# Design review: a minibinder for ribosomal protein uL23

The starting design is a helical minibinder of 87 residues that lies against its target mainly through helix 3, with helix 2 alongside. The target is large ribosomal subunit protein uL23 from the Microgenomates group, possibly a single domain of it. Every structure and binding effect described here is computed, and none is measured.

Target sequence: MIIKKPLITEKTLKETALNRYTFLVDPQATKGQIKSEVESLFKVNVVGVKTSLYKPRRFRSARTGHYRQSRSYKKAIVELKPKQSIKYFETK

Starting binder sequence: SLKEYERILRRLERRYDYEIRRARSYREKLRIAERYKSEVESLFQEVKESGERSLRLIALLNDLFFDIMVKLHKMVEAEKRIAAEAQ

This is the structural model for those sequences.
Amino acid sequence: MIIKKPLITEKTLKETALNRYTFLVDPQATKGQIKSEVESLFKVNVVGVKTSLYKPRRFRSARTGHYRQSRSYKKAIVELKPKQSIKYFETK
Amino acid sequence: SLKEYERILRRLERRYDYEIRRARSYREKLRIAERYKSEVESLFQEVKESGERSLRLIALLNDLFFDIMVKLHKMVEAEKRIAAEAQ
Repeated sequence: MIIKKPLITEKTLKETALNRYTFLVDPQATKGQIKSEVESLFKVNVVGVKTSLYKPRRFRSARTGHYRQSRSYKKAIVELKPKQSIKYFETK
Repeated sequence: SLKEYERILRRLERRYDYEIRRARSYREKLRIAERYKSEVESLFQEVKESGERSLRLIALLNDLFFDIMVKLHKMVEAEKRIAAEAQ
């Protein structure tokens, strides 16, 4: 699967009120692949996909520097058809 | 509280892992995963209704639920492929 996990932050949770849901995806994923997987997985209709290169916040591990498992991710913001939702991301 | 919900979630996850390892068929695995999905959905609803707003808890629940959704999706697609080939 090209979708790796939901990206859950205060900002991304607020964006769900605007019908926008954010995921971390395979860096090689295309917008079409992202659309298809979200539609198939959640049984929704995607009307827009925006992607950007996403680098996780640096881990300031005072213990070790080896937990910098940071790989470039692709962030995908998916907009759904009106009245559709992925309710498990919503806070209200 | 956050700690209580985390304990409940870990207990559900351990039970799910145990049951999945013992399952002998895709149909049994689907049934176990559907039940686990329902249990996690119920926990989401409890958290929403309780007013608990821990971002850590919400992220943990979403990560777990996403993993379940992916597994269920793959199992359903595999079941459909097998059924289509049997025709």

Along binder helix 3, Leu55, Ile58 and Ala59 cover target Ile8, Thr9 and Leu13. Binder Asn62 and Asp63 make polar contacts, and binder Phe66 sits between the target's Ile3 to Pro6 segment and its Leu41 and Phe42. Farther on, the helix reaches target Ser40 and Met1. Binder Glu41, Phe44 and Phe65 gather around target Tyr88.

Each candidate makes replacements in the parent sequence, meaning the best binder up to that point.

## Helix 3 and the target's N-terminal segment

With p.Asn62Ile/p.Asp63Asn, both in helix 3, predicted affinity is higher. Binder Asn62 touches target Ile8 and hydrogen-bonds to the backbone of Tyr88, whereas isoleucine lies against target Pro6, Ile8 and Phe89. Position 63 gives up its salt bridge to target Lys5 for only glancing contact, and binder Val70 gains target Leu41. A better match to this nonpolar patch may outweigh the lost polar bonds, though neither replacement is tested alone. Both enter the parent sequence.

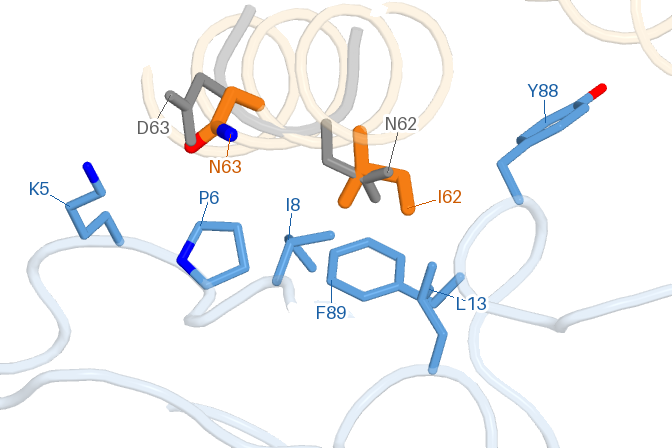
The p.Asn62Ile/p.Asp63Asn site, with old side chains in gray, new ones in orange, and target Lys5, Pro6, Ile8, Tyr88 and Phe89 in blue. Each close-up shows one of several predicted models, with close polar atoms joined by dashes; some don't hold up in repeat predictions, and the text doesn't count them.

The candidate p.Glu41His/p.Leu55Tyr/p.Ala59Leu comes out far behind in the prediction. In the parent sequence, Glu41 of helix 2 rests on target Tyr88, while Leu55 and Ala59 of helix 3 meet target Thr9 and Ile8 respectively. The candidate cannot be placed reliably, so its contacts are unknown. Larger side chains at 55 and 59 could crowd the target loop, but the histidine may also contribute. None is kept.

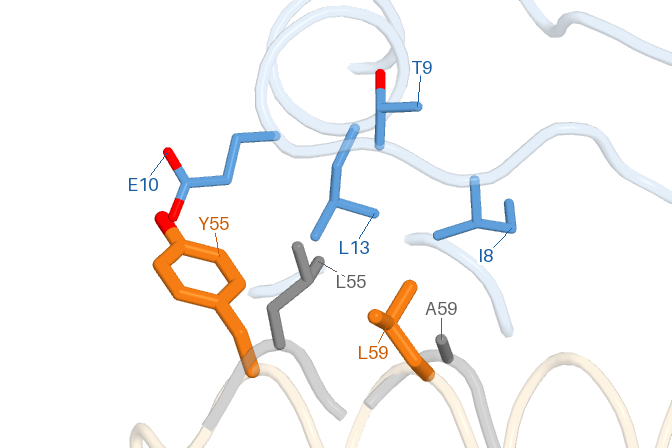
The replacements p.Leu55Tyr/p.Ala59Leu beside target Ile8, Thr9, Glu10 and Leu13.

Farther along helix 3, p.Lys74Phe leaves predicted affinity about the same. Lysine and phenylalanine both lean on target Met1, and the ring finds no additional partner. The hydrocarbon part of lysine may already supply what this chain end can use, and the parent sequence retains it.

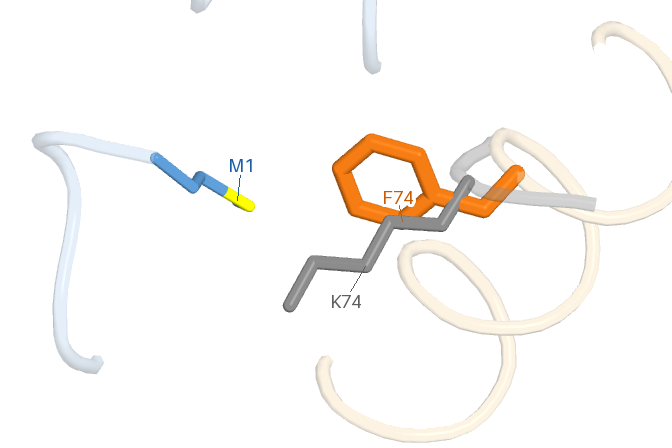
The replacement p.Lys74Phe next to target Met1.

## The surfaces around target Phe42 and Tyr88

Pairing p.Phe44Trp/p.Phe66Lys makes the design far less likely to bind, by the model. Beforehand, binder Phe44 on helix 2 touches target Tyr88, and binder Phe66 on helix 3 nestles among target Ile3, Lys4, Lys5, Pro6, Phe23, Leu41 and Phe42. Afterward, no dependable arrangement of the complex emerges. Burying a charge in that largely nonpolar pocket is a plausible cost, although the bulkier tryptophan cannot be excluded. The pair is discarded.

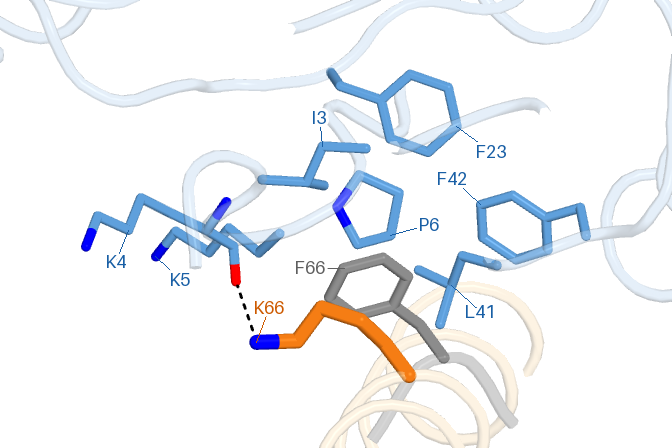
The replacement p.Phe66Lys among target Ile3 to Pro6, Phe23, Leu41 and Phe42.

For p.Glu41Leu/p.Phe66Arg, predicted affinity is much lower. The replacements remove the glutamate that meets target Tyr88 and the ring that occupies the pocket beside target Phe42, and the resulting placement is too uncertain to interpret. Arginine has a flat end group, but its charge probably suits this pocket as poorly as that of lysine. Its effect is not separated from the leucine's, and the parent sequence stands.

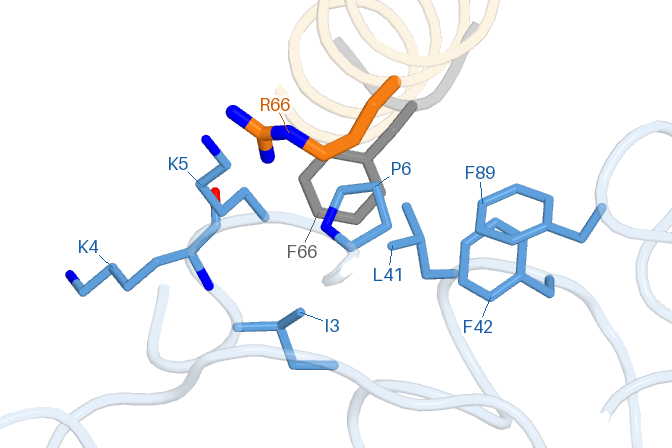
The replacement p.Phe66Arg, laid onto the earlier design's pose, with target Ile3 to Pro6, Leu41, Phe42 and Phe89.

On its own, p.Phe65Ile is predicted to improve binding. The old ring on helix 3 contacts target Tyr88 and Phe89, while isoleucine keeps only Tyr88. The gains appear on binder helix 2, where Lys37 hydrogen-bonds to target Tyr88, and Lys48 bonds to the backbone of target Glu90 and rests against Thr91. A smaller hydrophobic side chain may let the target's C-terminal segment settle closer to that helix. Ile65 is carried forward.

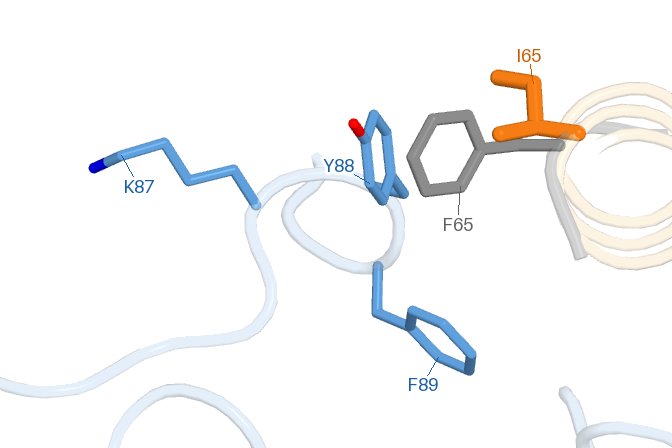
The replacement p.Phe65Ile with target Lys87, Tyr88 and Phe89.

The prediction puts p.Phe44Met/p.Lys80Arg about level with the parent sequence. Binder Phe44 now only grazes target Tyr88 and Glu90, and methionine likewise just brushes Tyr88. Position 80 on helix 3 has no lasting contact with either side chain, and binder Lys48 loses its packing against target Thr91. Exchanging one marginal contact for another seems to matter little, and neither replacement is adopted.

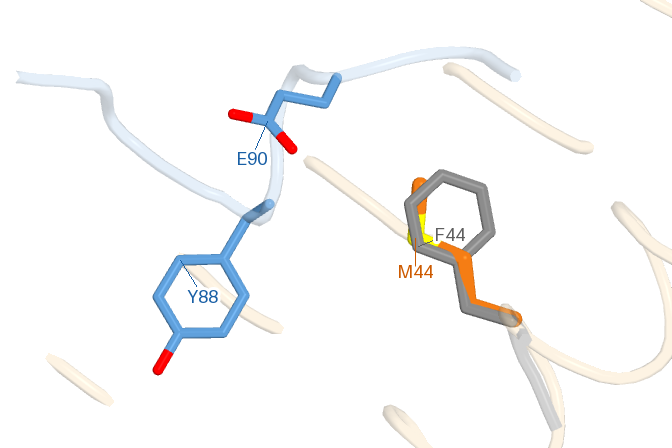
The replacement p.Phe44Met near target Tyr88 and Glu90.

## The binder's outer positions and the rim near target Pro6

The combination p.Leu9Ala/p.Arg15Glu/p.Val76Glu comes out ahead in the prediction. Binder positions 9 and 15 lie in helix 1 and position 76 in helix 3, and none engages the target consistently before or after. The contacts therefore do not explain the result. A more negative binder might suit this lysine-rich target, or the helices might form more readily, but both ideas are conjecture. All three replacements join the parent sequence.

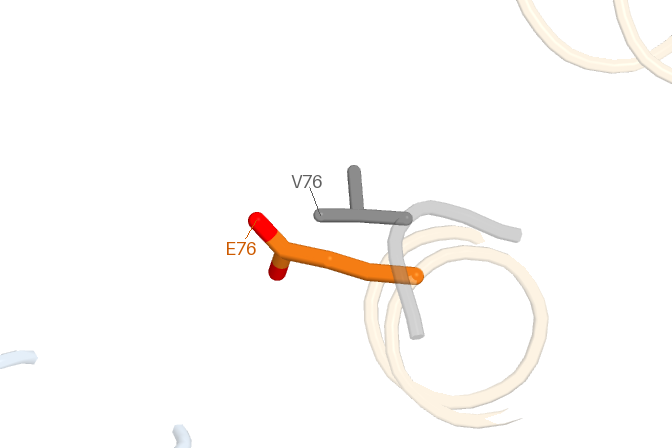
The replacement p.Val76Glu, with no target residue near enough to draw.

Predicted binding is essentially unchanged by p.Leu12Ile/p.Glu52Val/p.Asn63His. Binder positions 12, in helix 1, and 52, in a loop, have no regular target partner in either form. Where Asn63 skims target Lys5 and Pro6, histidine presses against Pro6 and hydrogen-bonds to its backbone. Binder Ile62 also picks up target Pro6, but binder Lys37 loses its packing with target Tyr88. These shifts may cancel, and the candidate is set aside.

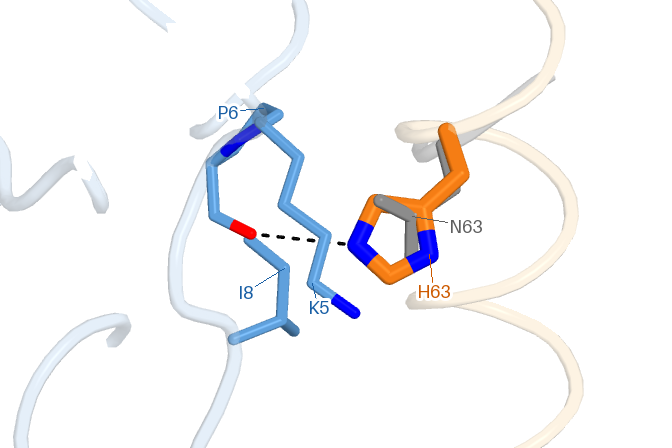
The replacement p.Asn63His facing target Lys5, Pro6 and Ile8.

## The middle of helix 3

Together, p.Ile62Trp/p.Phe66Leu are predicted to impair binding severely. Tryptophan extends position 62 from target Ile8 and Phe89 to Pro6, Phe42 and Ile86 as well. Leucine at 66 keeps target Lys5 and Phe42 but lets go of Ile3, Lys4, Pro6 and Leu41. Binder Phe44 and Leu55 gain some packing, while binder Lys37 and Lys48 lose their hydrogen bonds. Extra bulk nearby apparently cannot make up for an underfilled pocket, and may itself shift the binder. The parent sequence is retained.

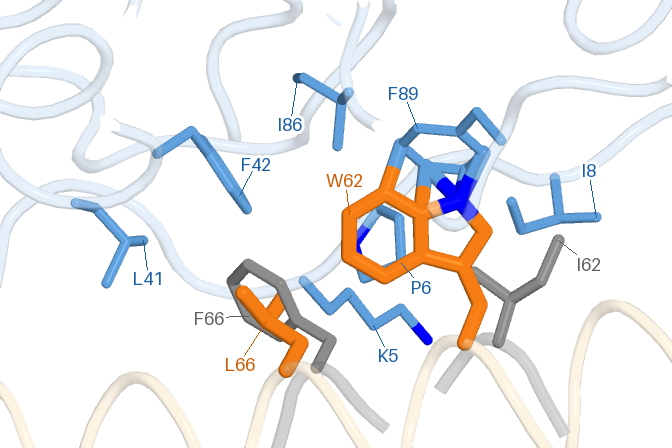
The replacements p.Ile62Trp/p.Phe66Leu amid target Lys5, Pro6, Ile8, Phe42, Ile86 and Phe89.

With p.Ile65Gln/p.Phe66Leu, the design is much less likely to bind, by the model. Glutamine still lies against target Tyr88, though it is more polar than isoleucine. Leucine contacts target Pro6, Phe42 and Phe89, leaving Ile3, Lys4, Lys5 and Leu41, and binder Met69 slips off target Phe42. The leucine shared with the previous candidate suggests that hydrophobicity without the ring's reach is insufficient, although neither candidate isolates it. Both replacements are dropped.

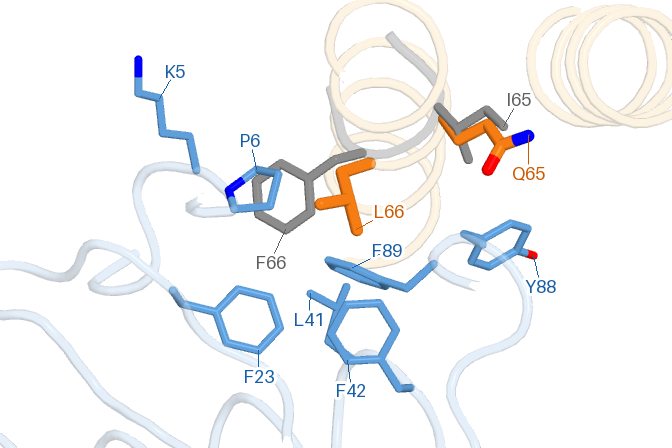
The replacements p.Ile65Gln/p.Phe66Leu with target Pro6, Phe23, Leu41, Phe42, Tyr88 and Phe89.

## Helix 1 and the flanks at target Tyr88 and Ser40

Near the start of helix 1, p.Lys3Arg makes no appreciable difference to predicted affinity. Neither side chain holds a contact with the target, and the positive charge is conserved, so the interface presumably senses little change. The binder keeps Lys3.

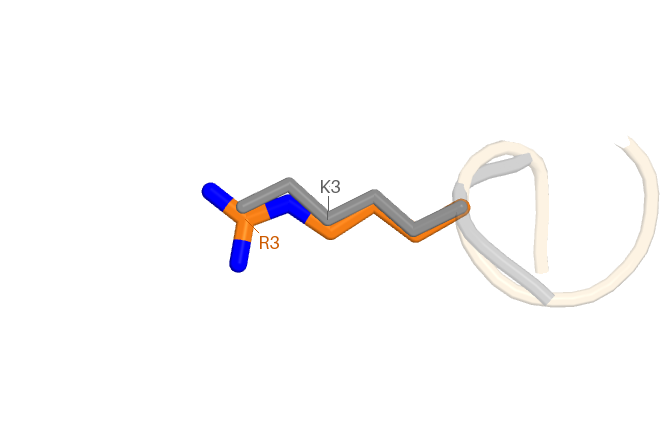
The replacement p.Lys3Arg, with no target residue within drawing range.

On helix 2, p.Glu41Ile/p.Phe44His is about as likely to bind as the parent sequence, by the model. Isoleucine preserves the packing of Glu41 against target Tyr88 but cannot make its hydrogen bond. Histidine engages Tyr88 more fully than Phe44 does and bonds to its backbone, while binder Lys37 loses hold of the same tyrosine. This looks like an even trade of polar contacts, and it is not taken up.

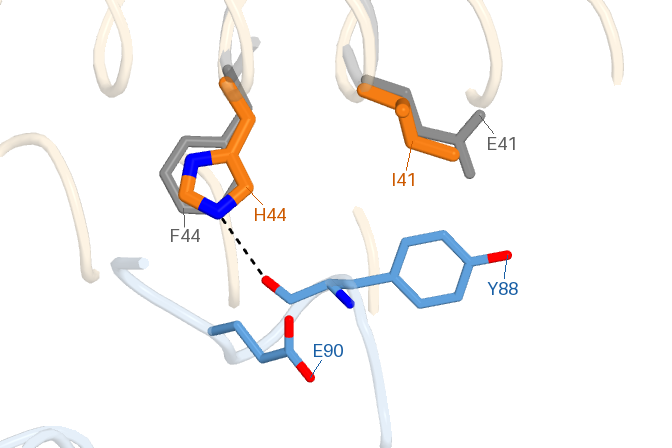
The replacements p.Glu41Ile/p.Phe44His beside target Tyr88 and Glu90.

The candidate p.Glu77Val comes out neither ahead nor behind in the prediction. Binder Glu77, late in helix 3, only just reaches target Ser40, and the shorter valine has no persistent contact. So faint an interaction probably contributes little. The parent sequence is unchanged.

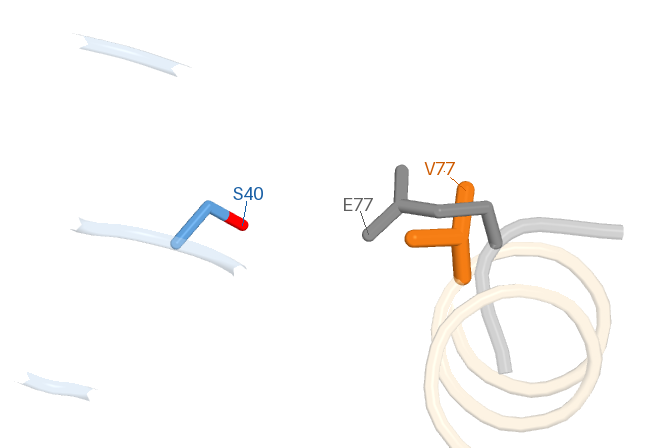
The replacement p.Glu77Val near target Ser40.

## Between target Leu41 and the C-terminal tail

Predicted affinity is lower with p.Met69Trp in helix 3. Methionine spans target Phe42 and Tyr88, and tryptophan keeps both while adding a hydrogen bond to the backbone of target Leu41. Binder Phe44 also gains packing on Tyr88. However, binder Lys37 loses that tyrosine, and binder Lys48 loses its backbone bond to target Glu90. The rigid indole may displace the target's tail from helix 2, costing more than it gains locally. Met69 stays.

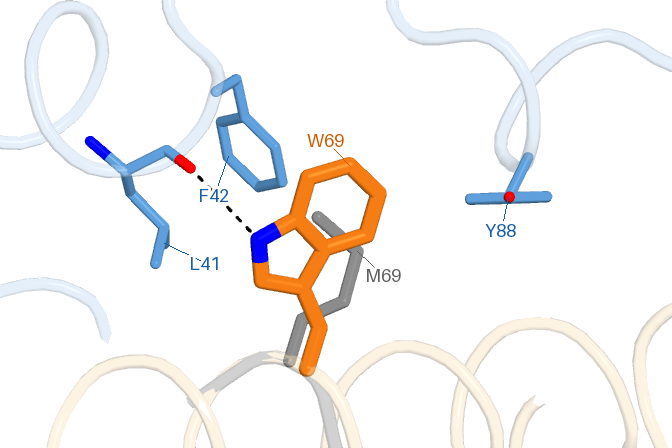
The replacement p.Met69Trp with target Leu41, Phe42 and Tyr88.

The pair p.Phe44Met/p.Ile68Val makes the design more likely to bind, by the model. Methionine on helix 2 settles against target Tyr88, which phenylalanine only grazes, while position 68 on helix 3 has no stable target contact either way. Binder Lys48 moves its backbone hydrogen bond from target Glu90 to Lys92 and packs there too. Binder Ile62 gains target Pro6, and binder Lys37 loses packing with Tyr88. Since Met44 brings no predicted gain in the earlier candidate with Arg80, the benefit may depend on Val68 or the intervening replacements. Both pass into the parent sequence.

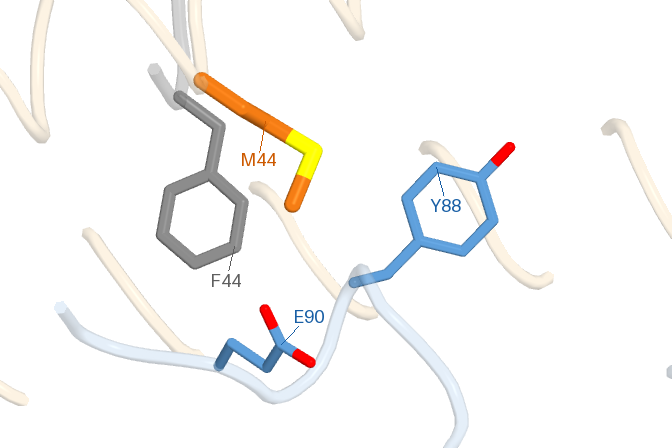
The replacement p.Phe44Met alongside target Tyr88 and Glu90.

The single replacement p.Phe66Gln falls far behind in the prediction. Phenylalanine touches target Ile3 through Pro6, Phe23, Leu41 and Phe42, whereas glutamine retains just Pro6 and Phe42. Binder Asn63 gains target Pro6 and binder His73 bonds to target Ser40, but binder Lys48 loses its bond to target Lys92. Here position 66 is isolated, and the result agrees with the lysine, arginine and leucine candidates: the pocket appears to need both size and nonpolar character. Phe66 remains.

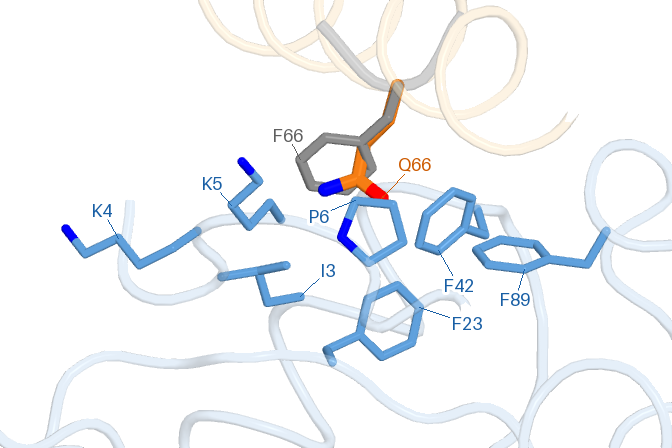
The replacement p.Phe66Gln among target Ile3 to Pro6, Phe23, Phe42 and Phe89.

## The interface as a whole

The best design carries p.Leu9Ala/p.Arg15Glu/p.Phe44Met/p.Asn62Ile/p.Asp63Asn/p.Phe65Ile/p.Ile68Val/p.Val76Glu. It comes out far ahead of the starting design in the prediction, with a confidently modelled interface.

Final binder sequence: SLKEYERIARRLEREYDYEIRRARSYREKLRIAERYKSEVESLMQEVKESGERSLRLIALLINLIFDVMVKLHKMEEAEKRIAAEAQ

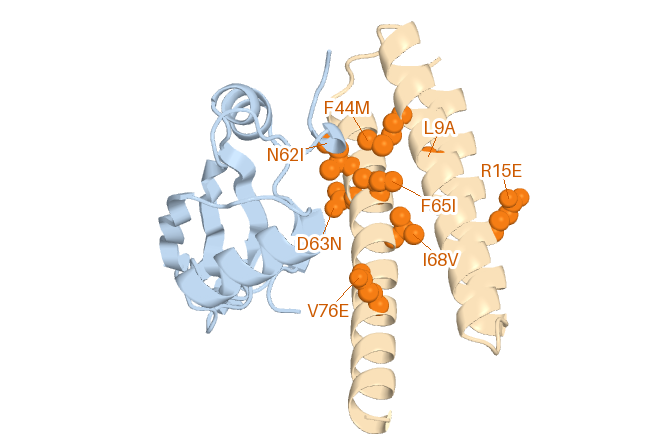
The final complex, with the target in pale blue, the binder in pale orange, and side chains that differ from the start as orange spheres.

Above all, the predictions favor phenylalanine at binder position 66, filling the pocket between the target's N-terminal segment and its Phe23, Leu41 and Phe42. Around it they favor medium-sized hydrophobic side chains: binder Ile62 against target Pro6, Ile8 and Phe89, binder Ile65 against target Tyr88, and binder Met69 across target Phe42 and Tyr88. Helix 2 completes the favored arrangement, with Glu41 and Met44 on target Tyr88 and Lys48 along target Thr91 and Lys92, although positions 41 and 44 accept some variation.

The predictions disfavor charged, polar or smaller residues at binder position 66 and tryptophan at 69. Added bulk at 55, 59 and 62 is also suspect, though it is seen only in combinations. The replacements tried at peripheral positions 74 and 77 change little, while positions away from the target can still matter. An extra hydrogen bond does not by itself raise predicted affinity, so each local gain is best weighed against the contacts it disturbs around target Tyr88 and the tail beyond it.